# A nanobody against the helical face of a Nocardioides transferase

A tryptophan sits on a helical stretch of the 4'-phosphopantetheinyl transferase from Nocardioides, with a glutamate and a phenylalanine on the following turns. Our nanobody is modelled against this surface. Every structure and binding outcome here is computed; nothing has been measured.

Target: MEREQLRALADAVFREEVGAVVVARLCPRCASGGHGRPVVRVASGRAPAVSVSYAPGLIAVAWSHEGPVGVDVEAAGPPVDGIDRREWTEVEAAFKAGGAVPLSALALPPAYVGTLAGGDDAQWRIAGPGAEPS

Starting nanobody: QVQLQESGGGLVQAGGSLRLSCAASGRTDSIYIYGWFRQAPGKEREFVAAIFVENGVANYADSVKGRFTISRDNAKNTVYLQMNSLKPEDTAVYYCAAKDEDGGGPRFDYWGQGTQVTVSS

Numbering runs sequentially along each chain, without an antibody scheme. Initially, binder Y32 and F52 cover target F95, with Y32 also hydrogen-bonding to target E92. Binder F47, P106 and F108 gather around the tryptophan, target W88.

## The helix and its rim

Following N55F+E101L, the nanobody is predicted to bind more weakly. Binder N55 hydrogen-bonds to the backbone of target F95, and binder E101 to target H35. Neither hydrophobic replacement can make such side-chain bonds, a plausible cost, although the variant has no reliable pose. The starting design remains the running best.

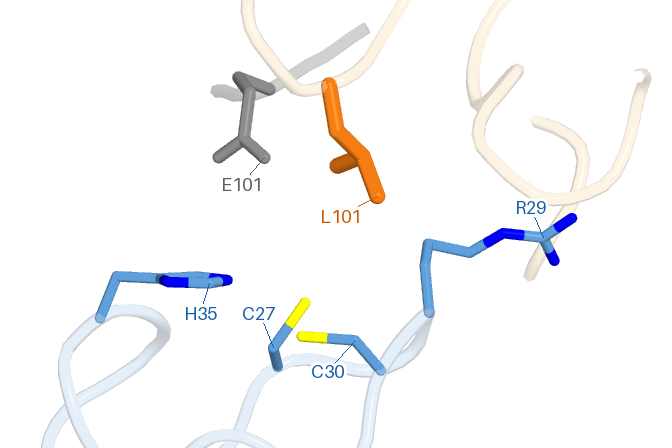
E101L near target R29 and H35, with the old side chain gray, the new one orange and target residues blue. Dashes in these pictures mark polar contacts in a single prediction; the discussion ignores those that don't recur across predictions.

Once I33K+V53P is in the sequence, predicted affinity is higher. Binder I33 only grazes target W88 and E92, whereas lysine forms a salt bridge with E92. Position 53 has no steady contact either way, though proline may stiffen CDR2. Binder F52 gains packing against E92, while E101 loses target H35. Both changes carry forward, and the credit cannot be divided.

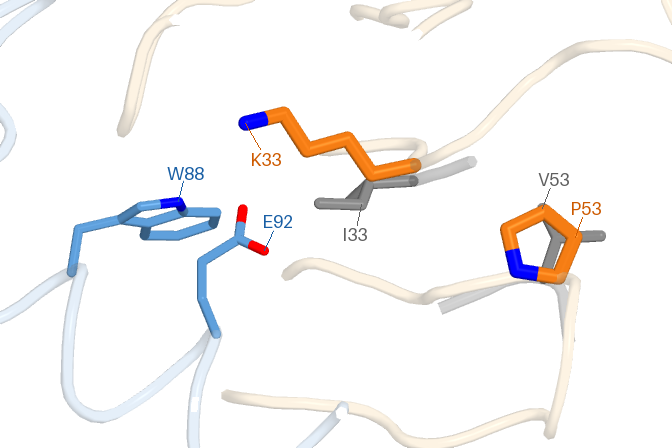
I33K+V53P with target W88 and E92.

## CDR3 and the aromatic contacts

Predicted binding after G105R+F108R is much weaker. In the running best, the backbone of binder G105 hydrogen-bonds to target E74 and W88, and binder F108 lies against W88. Arginines may crowd this turn and sacrifice the ring contact, but no dependable pose emerges to show it.

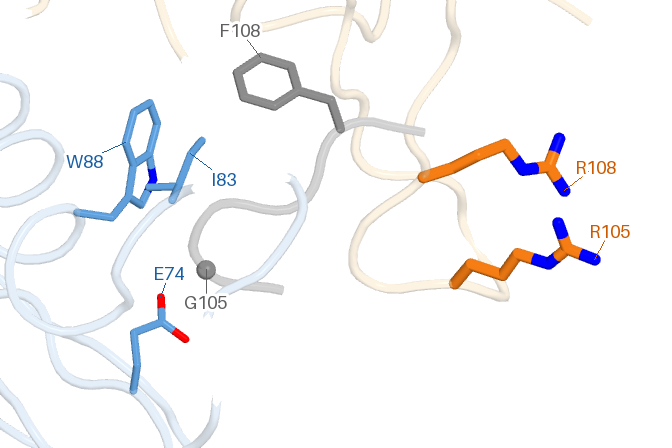
G105R+F108R laid onto the earlier design's pose, with target E74, I83 and W88.

The binder bearing I31V+F52Q is expected to engage the target far less tightly than the running best. Binder I31 merely brushes target R29, while F52 spans target V91, E92 and F95. The variant cannot be placed confidently, but putting a polar amide on that largely hydrophobic patch is the likelier cause.

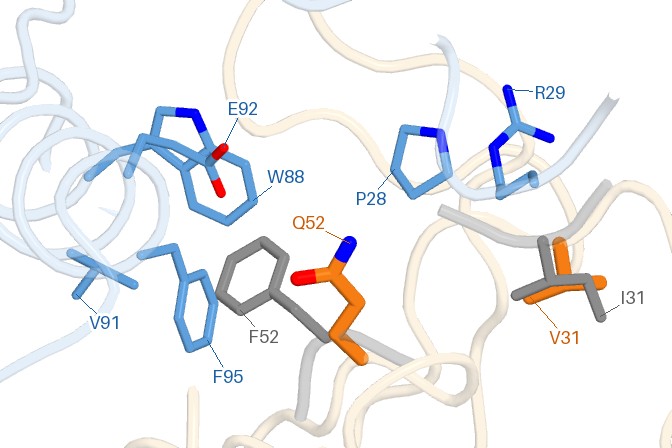
I31V+F52Q with target R29, V91, E92 and F95.

The model suggests that K33Y+G104M leaves affinity lower than before. Binder position 33 trades its salt bridge with target E92 for packing on W88, and M104 finds no steady partner. Binder R107 gains a salt bridge to target E74, but F52 loses E92 and G105 loses E74. The tyrosine's bulk may disturb its neighbours.

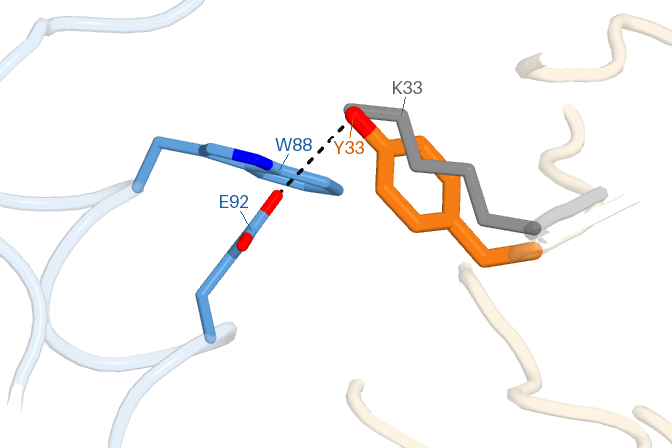
K33Y with target W88 and E92.

With Y32F+F52I+N59R+P106L, the running best is predicted to remain much the better binder. The changes remove binder Y32's hydroxyl beside target E92, replace F52 and N59 over target V91, and alter P106, which rests on target V80, I83, R85 and W88. Without a trustworthy pose, we cannot apportion the damage.

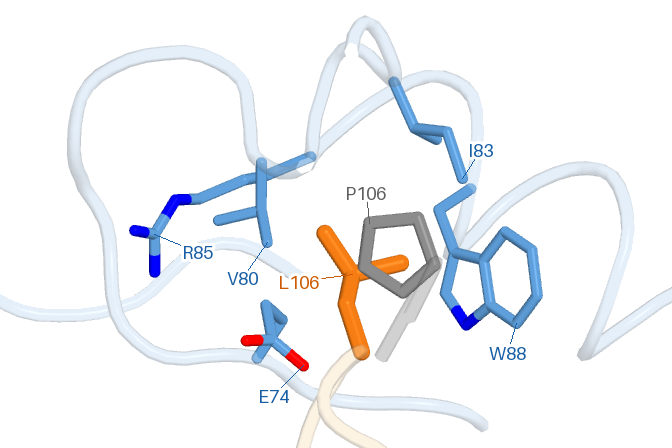
P106L with target V80, I83, R85 and W88.

Following F52I+F108V, modelled binding is far weaker. Binder I52 keeps target F95 but loses V91 and E92, and V108 no longer holds W88. The pose shifts, and binder N55 loses its backbone hydrogen bond to F95. Both replacements are hydrophobic, so the reach and flatness of the rings probably matter too.

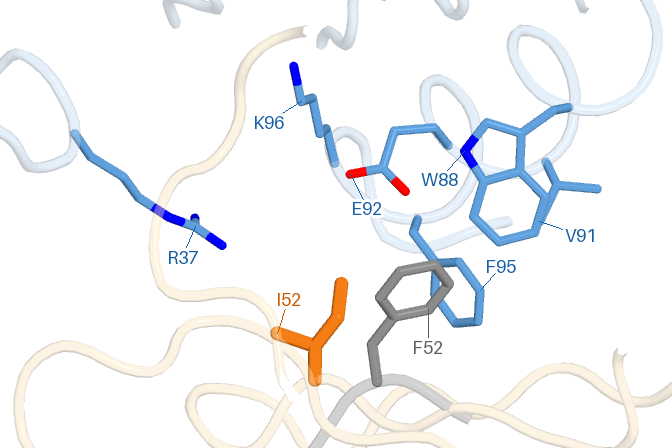
F52I with target V91, E92 and F95.

## CDR1 beside target E92

Once D29T+Y32F is in place, expected affinity is lower. Binder position 29 stays peripheral, skimming target R29. Binder F32 loses both the tyrosine's hydrogen bond to target E92 and its packing on E92 and F95, suggesting that the polar group holds the ring in position.

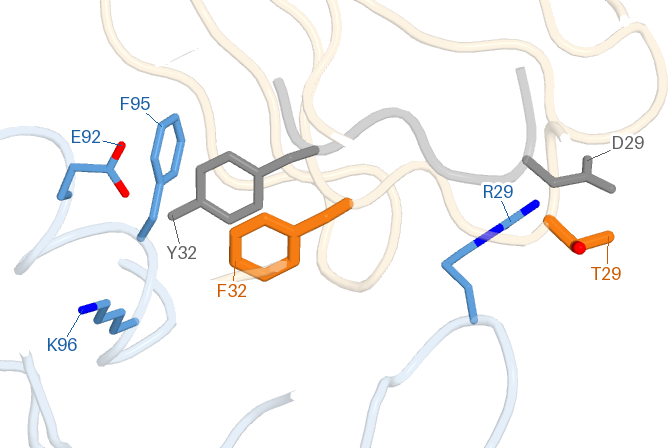
D29T+Y32F with target R29, E92 and F95.

Computed binding after I31F+Y32R+F52L+P106L is much weaker. Binder I31 contributes little contact, but Y32 and F52 cover target F95, and P106 meets W88. Arginine could in principle pair with target E92, yet no convincing pose appears. Losing these rings together may simply be too disruptive.

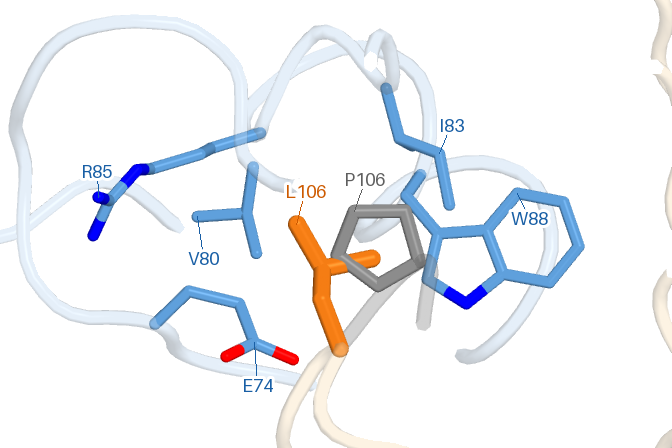
P106L beside target V80, I83 and W88.

The binder bearing Y32H+K33V is predicted to engage the target more tightly than the running best. Binder H32 keeps the hydrogen bond to target E92 and the packing on E92 and F95. V33 gives up the salt bridge to nestle against target W88, so that charge pair appears dispensable. Binder V57 gains target G99, F108 gains I83, and D102 no longer sits unfavourably close to the like-charged E92. Both changes carry forward.

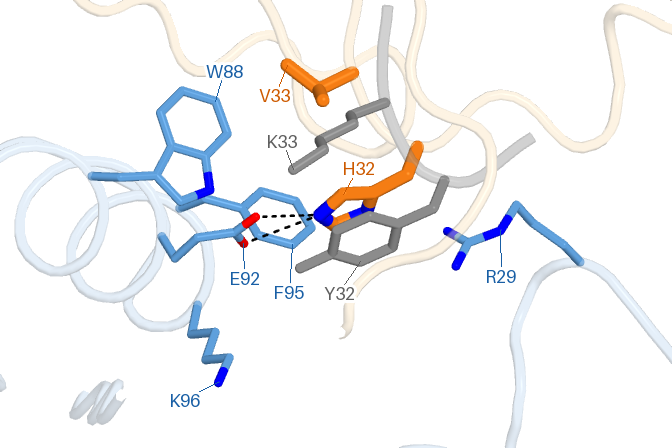
Y32H+K33V with target W88, E92 and F95.

## Around target W88

The model suggests that G105S+D109N leaves affinity about where it was. Binder G105 now only grazes target E74 and W88, whereas S105 makes a backbone hydrogen bond to E74. Position 109 has no steady contact before or after. The added bond brings no evident benefit, and the running best stands.

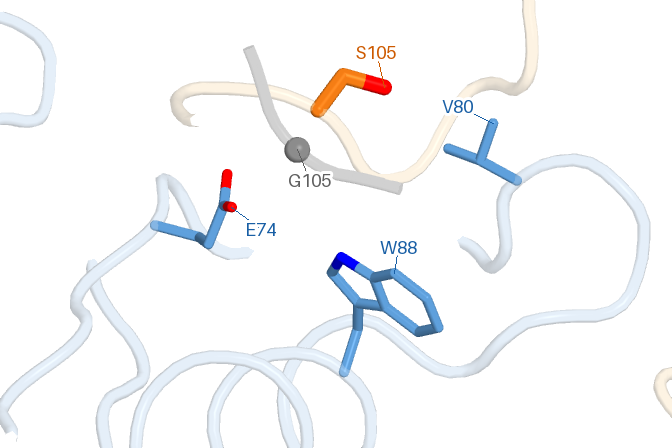
G105S with target E74, V80 and W88.

If I31Y+V57I+P106Y+F108S goes ahead, the running best is expected to bind far better. Binder I31 is marginal, but V57 fits against target F95, G98 and G99, and P106 and F108 share target I83 and W88. Enlarging one of that pair while shrinking the other may spoil the fit, though the variant's placement is uncertain.

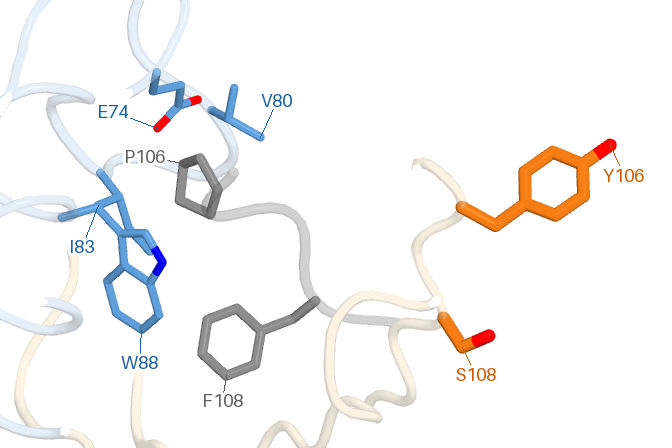
P106Y+F108S laid onto the earlier design's pose, with target V80, I83 and W88.

Following V33W+R107V, predicted binding is much weaker. Binder V33 lies against target W88, and R107 against V80. No reliable pose results. Tryptophan may be too large for position 33, consistent with the earlier tyrosine, but shortening R107 could also contribute.

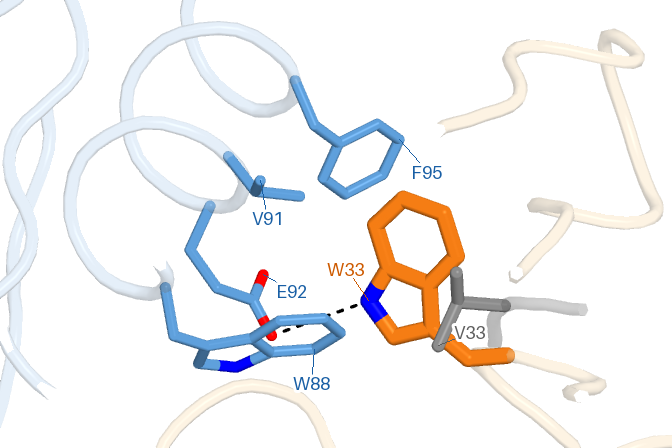
V33W with target W88, V91, E92 and F95.

Once H32Y+V33I+P53V+K99R is in the sequence, computed affinity is far lower. This is the starting design plus K99R. Binder Y32 still bonds to target E92, I33 contacts W88, V53 brushes R29, and the previously uninvolved position 99 gains a salt bridge to E92. However, binder N55 loses its hydrogen bond to target F95, and V57 loses F95 and G98. A loosened CDR2 may outweigh the new charge pair.

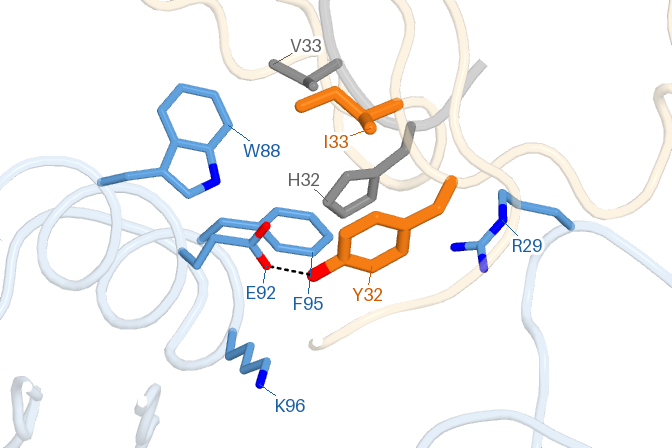
H32Y+V33I with target R29, W88, E92 and F95.

## CDR2 and the flanking loops

Modelled binding after S30H+F52L is much weaker. Binder S30 scarcely reaches target R29, so suspicion falls on F52 and its coverage of target V91, E92 and F95. The pose is unresolved, but leucine, like isoleucine, seems a poor substitute for the ring.

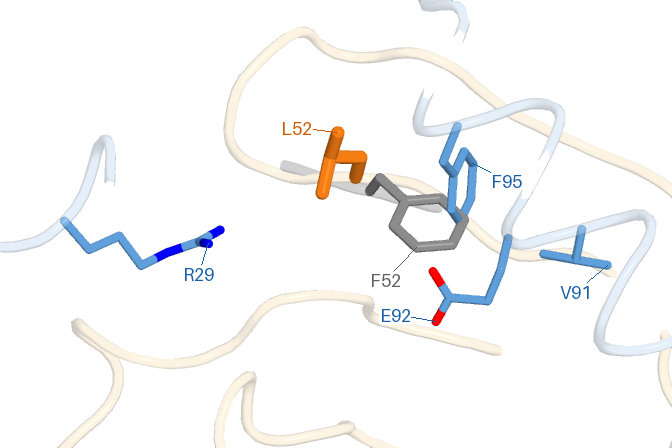
F52L with target V91, E92 and F95.

The binder bearing V57H+N59K+D102A+P106D is predicted to hold the target far less tightly. Binder H57 only skims target G99, losing valine's fit against F95 and G98. K59 keeps target V91 and adds E87, while A102 gives up marginal contacts. D106 abandons target V80, I83 and W88, a hydrophobic surface ill suited to a carboxylate. Binder N55's hydrogen bond also disappears.

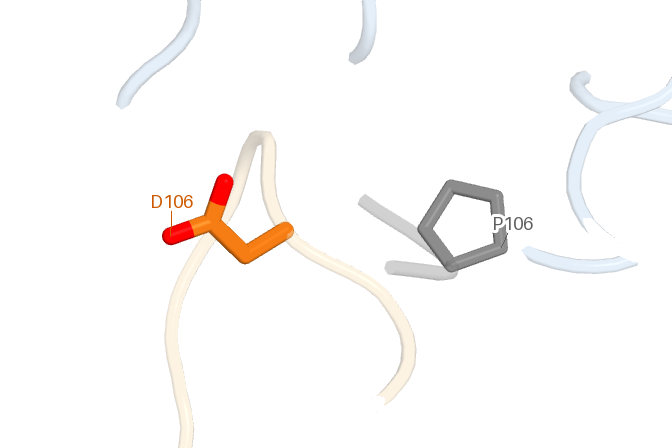
P106D with the old binder laid onto the new pose, and no target residue close enough to draw.

The model suggests that D29T+F52Y+E54F+N59L leaves affinity far lower than before. Binder Y52 retains the ring's contacts and adds a hydrogen bond to target E92, while T29 and L59 contact much what their predecessors do. F54 keeps its packing but loses glutamate's salt bridge to target R29, and binder V57 leaves target G98 and G99. These losses may contribute, though they hardly explain so large a drop.

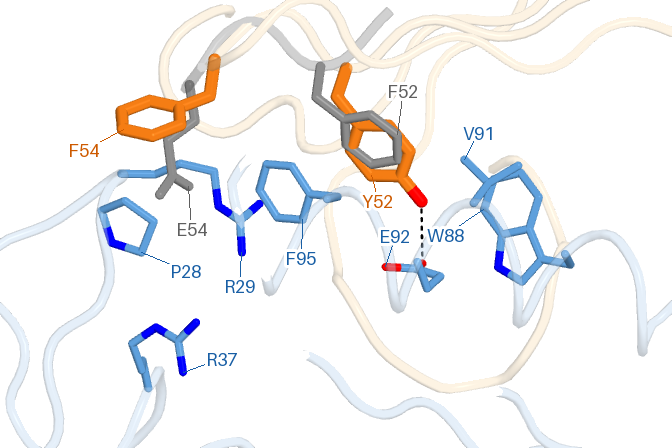
F52Y+E54F with target R29, V91, E92 and F95.

With S30N+G104R+G105S+D109N, the running best is predicted to be outperformed. Binder N30 grazes target R29 as serine does, and the other new residues make no steady contact. Instead, binder E101 gains a salt bridge to target R29 and R107 one to E74, while P106 leaves V80, I83 and W88. CDR3 appears to rearrange. Since G105S+D109N alone makes little difference, S30N or G104R is probably involved, perhaps in combination with that pair. All four changes are kept.

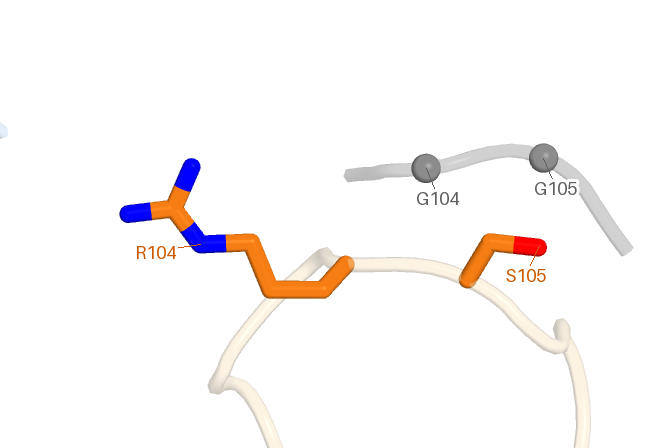
G104R+G105S with the old binder laid onto the new pose, and no target residue near enough to show.

## What the target wants

That variant is the overall best, with a confidently modelled interface and far better predicted binding than the start. It carries S30N+Y32H+I33V+V53P+G104R+G105S+D109N.

Final nanobody: QVQLQESGGGLVQAGGSLRLSCAASGRTDNIHVYGWFRQAPGKEREFVAAIFPENGVANYADSVKGRFTISRDNAKNTVYLQMNSLKPEDTAVYYCAAKDEDGRSPRFNYWGQGTQVTVSS

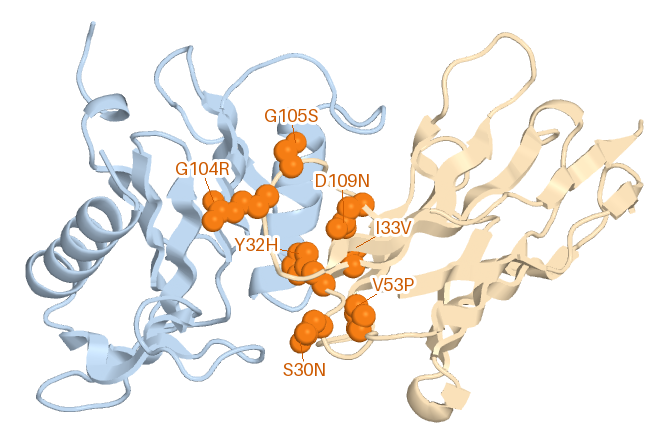
The final complex, with the target pale blue, the binder pale orange and side chains that differ from the start as orange spheres.

The predictions favor close packing around target W88 and F95, bordered by polar contacts. Because changes come in groups, individual preferences remain inferences. Over target V91, E92 and F95, they favor phenylalanine at binder 52; every variant replacing it fares much worse. Binder 32 suits a ring that can hydrogen-bond to E92, and 33 a compact valine against W88, alongside binder F47, A50 and F108. Binder N55 and V57 secure the F95 end, with P53 possibly steadying their loop.

At the rim, the favored design pairs binder E54 with target R37, E101 with target R29, and R107 with target E74. Binder P106 ends without its original contacts, yet no variant replacing it does well, so it may serve loop shape. The predictions argue against bulky aromatics at binder 33, losing the rings at 52 and 108, and buying an extra polar contact at the expense of CDR2's fit.